Biochemist: The target is a bacterial HigA-family protein, the antidote of an addiction module. Where does our 63-residue minibinder sit on it?

Target: MATSGLISRDDLDEGRVDLSEEDSGERLSPVHPGEVLRHEFLGPLALTAHALALALRVPANRITTILAGQRAVTAETALRLARHFGTSPGFWLNLQKAYELEVAEREAGARIRAEVLPRPAPTA

Starting binder: MSPEMRLKLGQTAAFYAKHELGVDLDDDDIREIARQLLDVDPSQLEQVLKTAAIVAAARKRRQ

Folding the sequences together gives this model.
């Protein structure tokens, strides 16, 4: 039901355009900070989510849900990640902000622009 | 860093440029930013991304 109901005519016509992960180039999904943490930090260091959680002194499920893209990096977590990995806390928070804005723009951007006017309305 | 991750981060930088700097970056700008990430150490990633977005936006404004 869930998977079988997902395929549409549009998917068949252009869904075959399986964006080869290397040269698709466009319309890539927003990057969650957990994806960066997984691929650019944990992977190269051979760290498991559990080992990271122990190092950061946080519950393991906080780390695993962040890595899965299901949980935001908060300021506290950003401070812990920054201390551990030698980044700034802002690195993680900027990734999170960009992710949230990118998702919100894709899901609601046109609607928001249609229903919310800029503050400096025309004087006339 | 994989090519896909670099492109995704280039897209993130373009989004930053649009919403924080008011500049629309195109696909060529995104690919250039992705290229600048090629040898970036994880501790430098934030600085490189921010600088690349600012420079690309400035270049776009000049044409």
């Amino acid at each position: 039901m869930a998977t079988s109901g997902l395929i549409s005519r549009d998917d068949l016509d252009e869904g075959r355009v399986d964006l080869s992960e290397e040269d698709s180039g466009e319309r890539l999904s927003p990057v969650h900070p957990g994806e960066v943490l997984r691929h650019e930090f944990l992977g190269p260091l051979a760290l498991t989510a559990h080992a990271l959680a122990l190092a950061l002194r946080v519950p393991a499920n906080r780390i695993t849900t962040i890595l899965a893209g299901q949980r935001a990096v908060t300021a506290e977590t950003a401070l812990r990640l920054a201390r551990h990995f030698g980044t700034s806390p802002g690195f993680w928070l900027n990734l999170q902000k960009a992710y949230e804005l990118e998702v919100a723009e894709r899901e609601a951007g046109a609607r928001i622009r249609a229903e919310v006017l800029p503050r400096p309305a025309p004087t006339a | 860093m994989s090519p896909e991750m670099r492109l995704k981060l280039g897209q993130t930088a373009a989004f930053y440029a649009k919403h924080e700097l008011g500049v629309d970056l195109d696909d060529d700008d995104i690919r250039e930013i992705a290229r600048q990430l090629l040898d970036v150490d994880p501790s430098q990633l934030e600085q490189v991304l921010k600088t690349a977005a600012i420079v690309a936006a400035a270049r776009k404004r000049r044409q």

Structural biologist: Binder helices 1 and 3 meet a site spanning the target's loop around Leu28, its helix from Glu35 to Phe41, and the stretch from Ser88 to Glu102. All structures here are models, and the binding effects are predicted from them, not measured.

Biochemist: Binder Thr12, in helix 1, grazes target Val31, Ala98 and Glu102. What is the expected binding outcome of T12F?

Structural biologist: Probably much improved binding, and this mutant becomes the parent. The pose shifts, and Phe12 rests against target Asn94, Leu95 and Ala98. The ring likely fills space that threonine leaves empty.

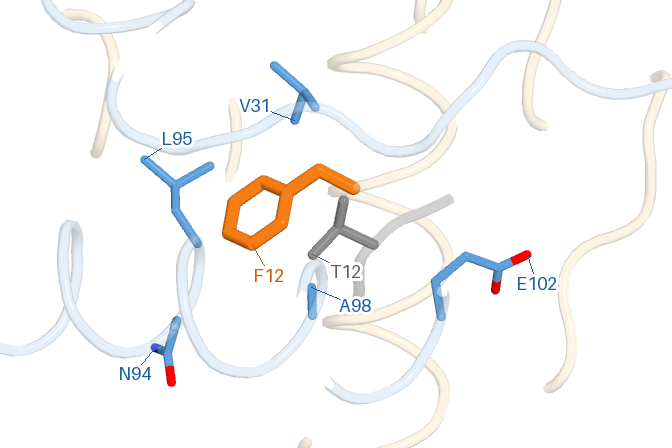
T12F is shown near target Asn94, Leu95 and Ala98, with the old side chain gray, the new one orange and target residues blue. Dashes in these pictures mark polar contacts in a single prediction; the text counts only contacts that most of the models share.

Biochemist: Binder Met5, in helix 1, lies against target Val31, Glu35, Val36, His39 and Glu40. What does M5N do to affinity?

Structural biologist: It lowers predicted affinity sharply, so the parent stays. No reliable pose emerges. Short, polar asparagine presumably cannot replace methionine's nonpolar reach toward the valines.

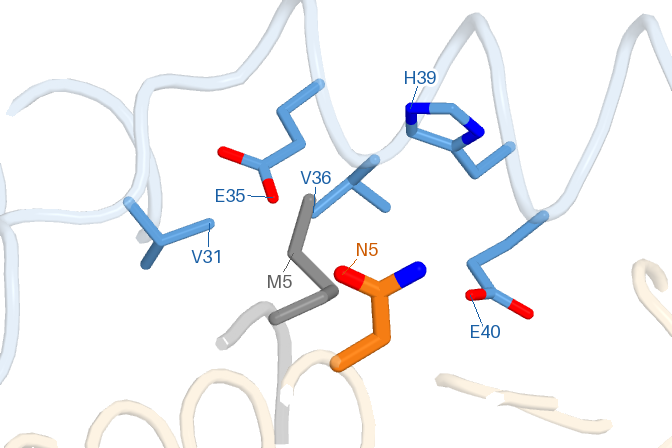
M5N is shown with target Val31, Glu35, Val36, His39 and Glu40.

Biochemist: Binder Phe15, also in helix 1, contacts target Lys97, Ala98 and Leu101. Is the effect of F15L positive, negative or null?

Structural biologist: Strongly negative, by prediction. The binder shifts, and Leu15 only brushes target Ala98. Leucine's shape may fit poorly, though that doesn't establish a need for a ring.

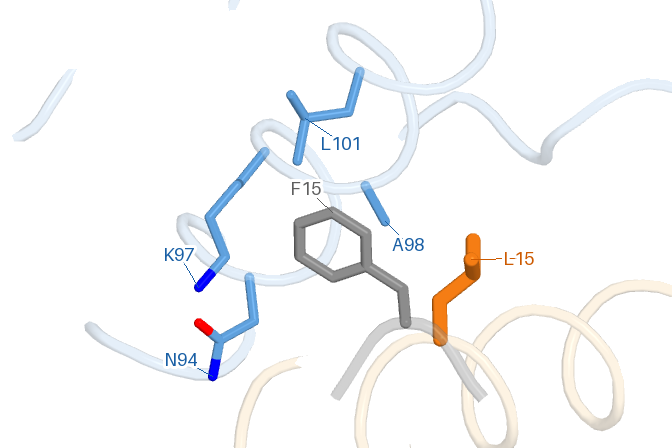
F15L appears beside target Lys97, Ala98 and Leu101.

Biochemist: Binder Arg6, in helix 1, has no lasting target contact. What should we expect from R6M?

Structural biologist: Probably improved binding, and we carry it forward. Met6 lightly touches target Ile7. A nonpolar side chain may suit that neighbor, but so faint a contact explains little.

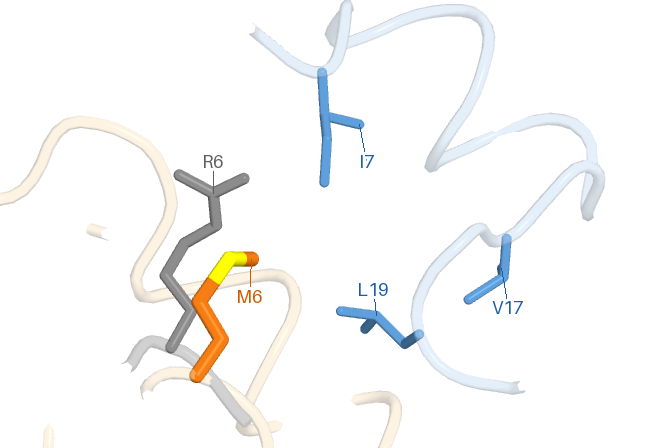
R6M is drawn with target Ile7, Val17 and Leu19.

Biochemist: Binder Pro3, early in helix 1, leans on target Ile7. What does P3E do to affinity?

Structural biologist: Lowers it in the prediction. Glu3 merely skims target Ser8 and Leu12, so the likely cost is trading a nonpolar contact for an unpaired charge.

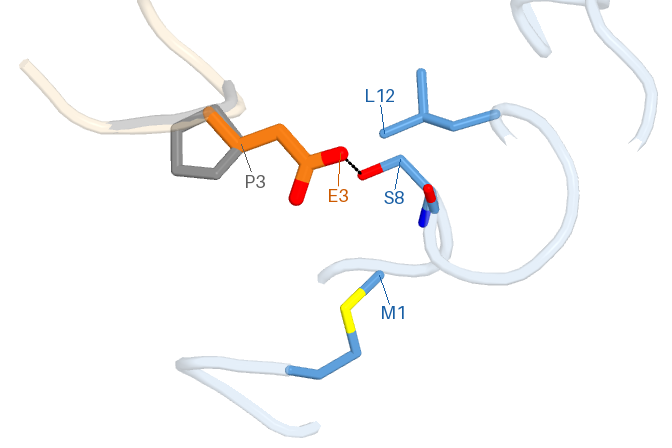
P3E is shown near target Ser8 and Leu12, with the old binder laid onto the new pose.

Biochemist: Binder Phe15 still meets target Lys97, Ala98 and Leu101. Is F15T positive, negative or null for affinity?

Structural biologist: Positive, as modelled, making this the parent. Thr15 sits against target Ala98 in a shifted pose, where binder Leu7 gains target Leu12 and Val17, and binder Tyr16 gains target Asn94. Since leucine fares badly, shrinking alone isn't the explanation; threonine may allow a better overall seating.

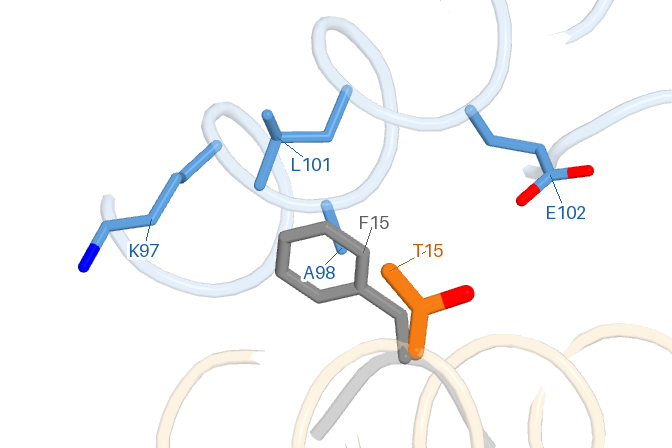
F15T appears with target Lys97, Ala98, Leu101 and Glu102.

Biochemist: Binder Lys50, in helix 3, makes no consistent contact with the target. What is the expected outcome of K50Q?

Structural biologist: Probably unchanged binding, so we keep the parent. Gln50 finds no partner either, which likely explains the indifference.

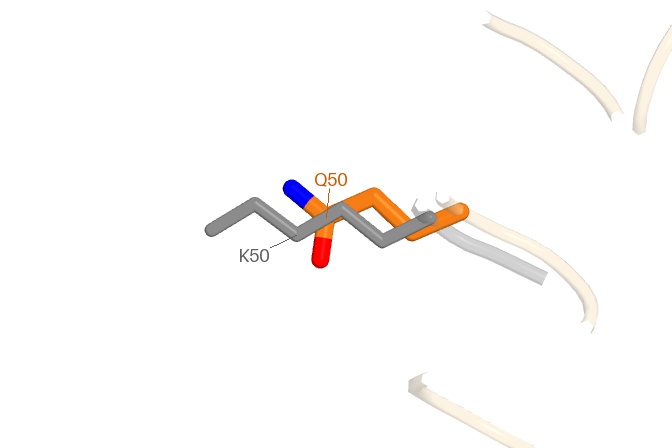
K50Q is shown with no target residue close enough to draw.

Biochemist: Binder Glu46, in helix 3, hydrogen-bonds to target Ser88's backbone and side chain and lies against target Phe91. What does E46D do to affinity?

Structural biologist: Predicted affinity falls. Asp46 keeps those interactions and adds target Thr87, but binder Pro42 loses target Pro44. Perhaps the shorter side chain holds the serine at the expense of neighboring packing.

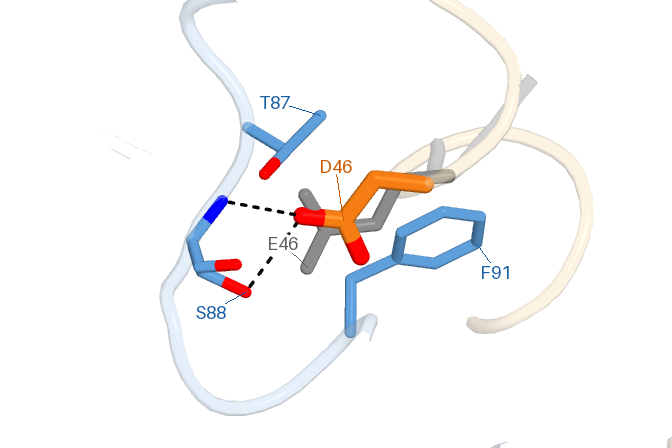
E46D is drawn beside target Thr87, Ser88 and Phe91.

Biochemist: Binder Glu4, in helix 1, rests on target Leu28. Is the effect of E4I positive, negative or null?

Structural biologist: Essentially null in the prediction, and it isn't kept. Ile4 just grazes that leucine. Binder Met5 loses target Val36, and binder Asp27 and Ile30 lose target Leu19, apparently at little net cost.

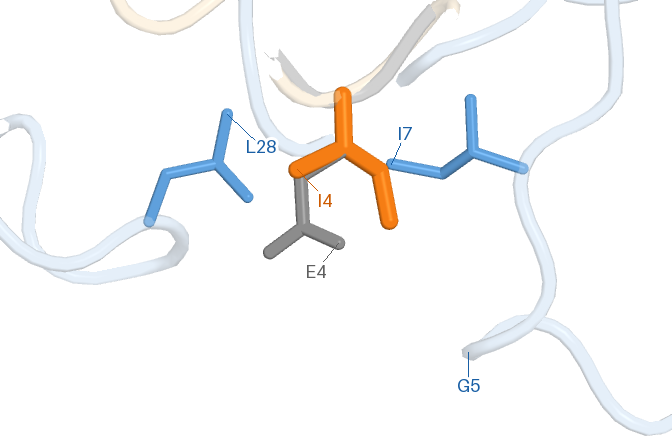
E4I appears with target Gly5, Ile7 and Leu28.

Biochemist: Back to binder Glu46, against target Ser88 and Phe91. What is expected of E46K?

Structural biologist: Probably greatly diminished binding. The model finds no dependable pose. Lysine reverses the charge and cannot accept hydrogen bonds, which likely breaks the link to the serine.

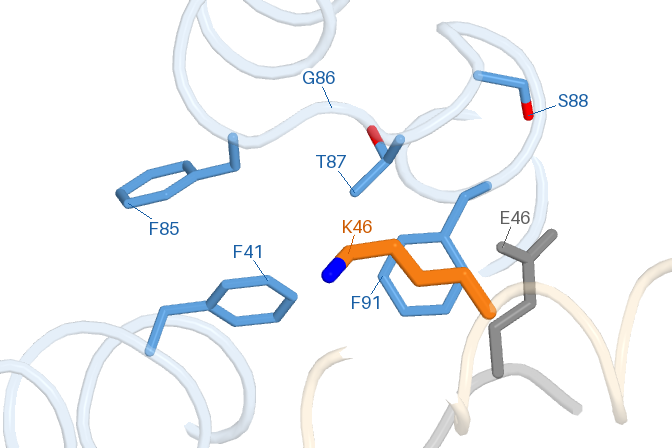
E46K is shown near target Thr87, Ser88 and Phe91.

Biochemist: Binder Arg31, in helix 2, hydrogen-bonds to the backbone of target Val17. What does R31E do to affinity?

Structural biologist: Lowers it, as computed. Glu31 has no stable partner, the pose moves, and the losses include binder Gln11's hydrogen bond to target Leu28. Glutamate cannot donate to a backbone carbonyl as arginine can, which may release this tether.

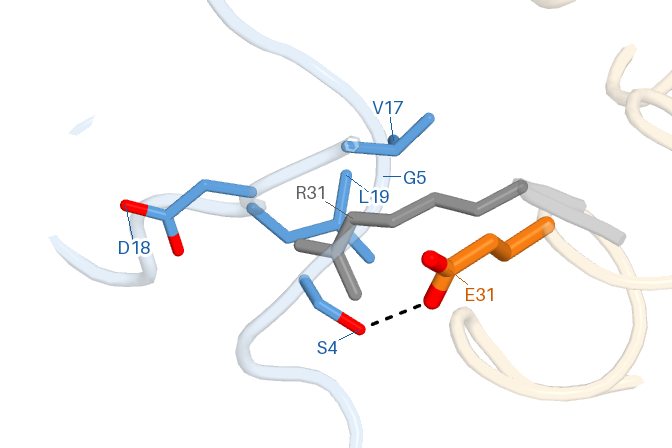
R31E is drawn with target Val17, Asp18 and Leu19.

Biochemist: Binder Lys8, in helix 1, contacts target Leu28 and Val31, hydrogen-bonds to Ser29 and forms a salt bridge with Glu35. In helix 2, binder Asp27 touches target Leu19, bonds to Ser20's backbone and pairs with Arg27, while binder Arg35 brushes target Asp13. Is K8M/D27N/R35Y positive, negative or null?

Structural biologist: The predicted effect is strongly negative, with no trustworthy pose. Removing the charges behind both salt bridges is a plausible cause, but no single replacement can be blamed.

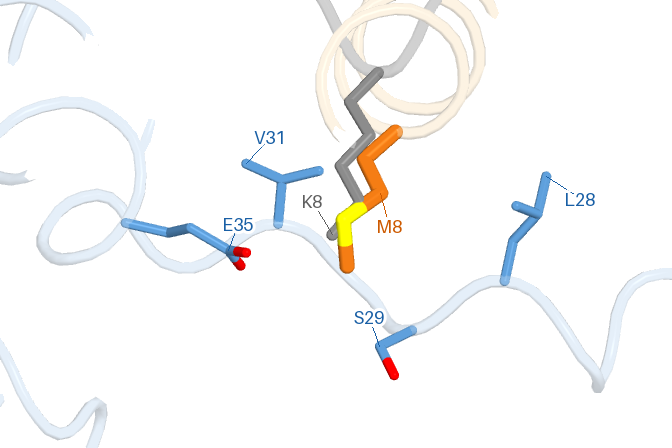
K8M appears beside target Leu28, Ser29, Val31 and Glu35.

Biochemist: Binder Phe12 meets target Asn94, Leu95 and Ala98, binder Thr15 shares that alanine, and binder Leu38, in a loop, touches target Arg9. What outcome is expected for F12T/T15S/L38P?

Structural biologist: Probably much weaker binding. The binder's placement becomes uncertain. Undoing the favorable phenylalanine is a natural suspect, though serine drops a methyl group and proline constrains the loop, and their effects aren't separated.

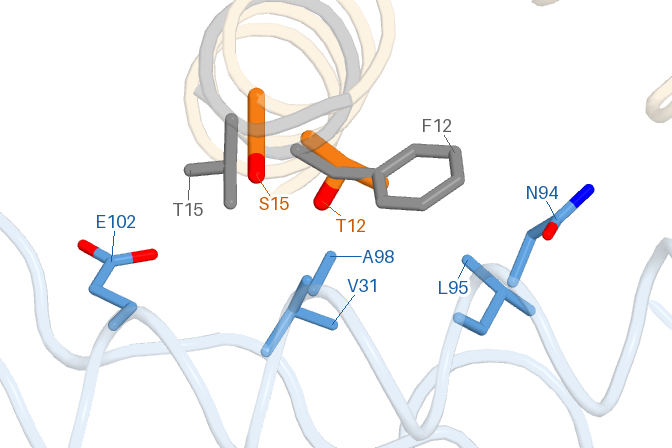
F12T/T15S is shown with target Asn94, Leu95, Ala98 and Glu102.

Biochemist: The parent's Glu46 still engages target Ser88 and Phe91. What does E46M do to affinity?

Structural biologist: It lowers modelled affinity steeply and leaves no convincing pose. Methionine could lie against the aromatic ring, but is a poor hydrogen-bond acceptor. Together with aspartate and lysine, it suggests that both the carboxylate and its reach matter.

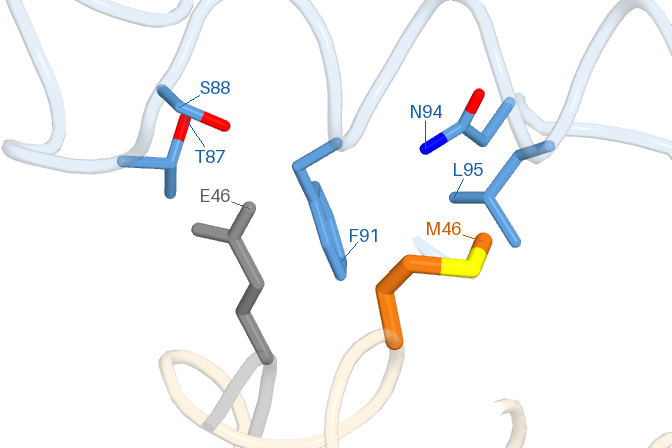
E46M is drawn near target Thr87, Ser88 and Phe91.

Biochemist: In helix 1, binder Leu9 skims target Val31, Val36 and Leu95, and binder Gln11 bonds to target Leu28's backbone. Binder Ala34, in helix 2, has no regular partner. Is L9F/Q11K/A34S positive, negative or null?

Structural biologist: Heavily negative, by prediction, and no pose is credible. The ring might crowd the interface, or lysine might spoil the backbone hydrogen bond; this mutant cannot tell us which replacement matters.

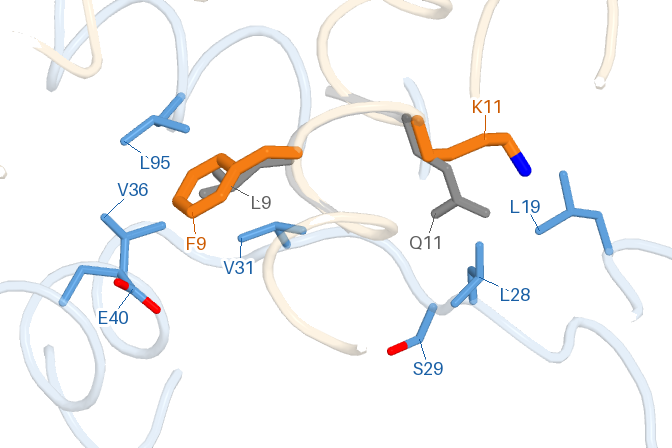
L9F/Q11K appears with target Leu28, Val31, Val36 and Leu95.

Biochemist: Now take binder Ala34 alone, still without a persistent target contact. What is the expected outcome of A34M?

Structural biologist: Probably far weaker binding. Met34 reaches target Leu19 and other contacts appear, but binder Leu7 loses target Leu12 and Val17, and binder Gln11 loses its hydrogen bond to target Leu28. The added bulk may displace more useful interactions than it creates.

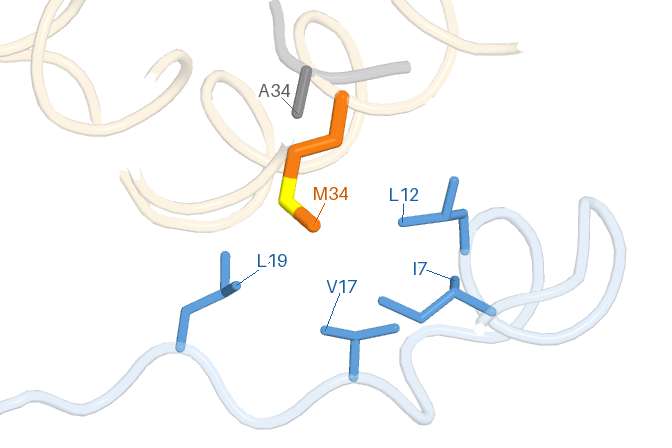
A34M is shown beside target Leu12, Val17 and Leu19.

Biochemist: Binder Met6 now lies against target Leu12. In helix 3, binder Pro42 contacts target Phe41, Pro44 and Leu45, while binder Ala53 has no settled contact. What does M6R/P42T/A53I do to affinity?

Structural biologist: Raises it in the prediction, and the mutant is kept. Thr42 retains target Phe41 and hydrogen-bonds to target Glu40's backbone. Binder Arg6 and Ile53 make no lasting target contacts, and binder Glu4 loses target Leu28. The new hydrogen bond may help, but none of these replacements is tested alone in this parent.

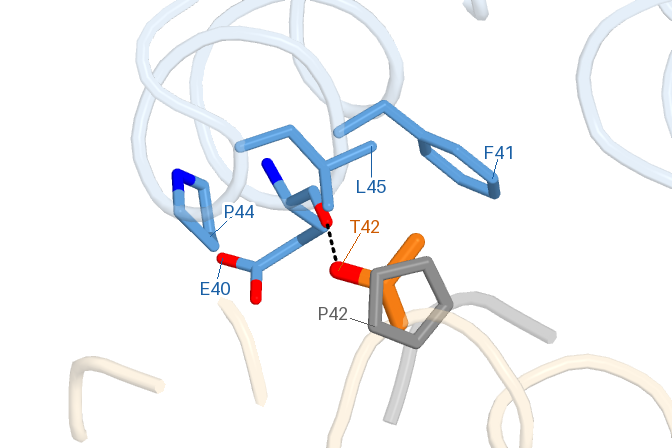
P42T is drawn with target Glu40, Phe41, Pro44 and Leu45.

Biochemist: Which design comes out best overall?

Structural biologist: That last mutant. It carries T12F/F15T/P42T/A53I, with position 6 back to arginine. It is predicted to bind far better than the starting design, and its modelled interface is confident.

Final binder: MSPEMRLKLGQFAATYAKHELGVDLDDDDIREIARQLLDVDTSQLEQVLKTAIIVAAARKRRQ

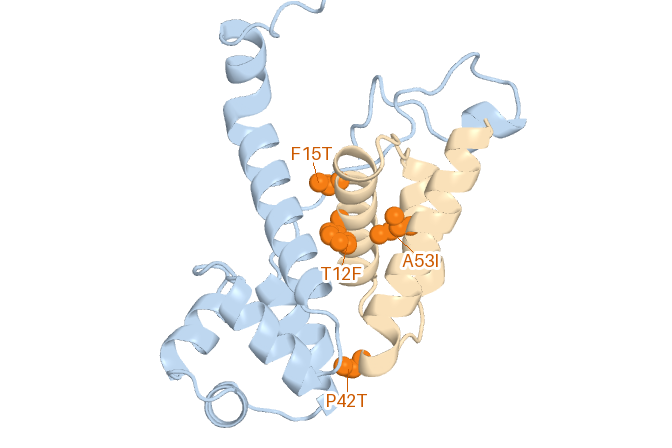
The final complex shows the target in pale blue and the binder in pale orange, with side chains that differ from the start as orange spheres.

Biochemist: So what does this target want from a binder?

Structural biologist: Along binder helix 1, the predictions favor a long nonpolar Met5 against the target helix around Val36, an aromatic Phe12 against target Leu95 and Ala98, and a compact Thr15, which in the final model also hydrogen-bonds to target Glu102. The best design keeps binder Lys8 paired with target Glu35 and binder Gln11 bonded to target Leu28's backbone, though neither is tested alone.

Elsewhere on the binder, they favor a hydrogen-bond donor such as arginine at 31 and glutamate's full-length carboxylate at 46, facing target Ser88. Threonine at 42 has support only as part of a combination. They disfavor asparagine at 5, leucine at 15, glutamate at 3 or 31, methionine's bulk at 34, and any loss of the carboxylate at 46.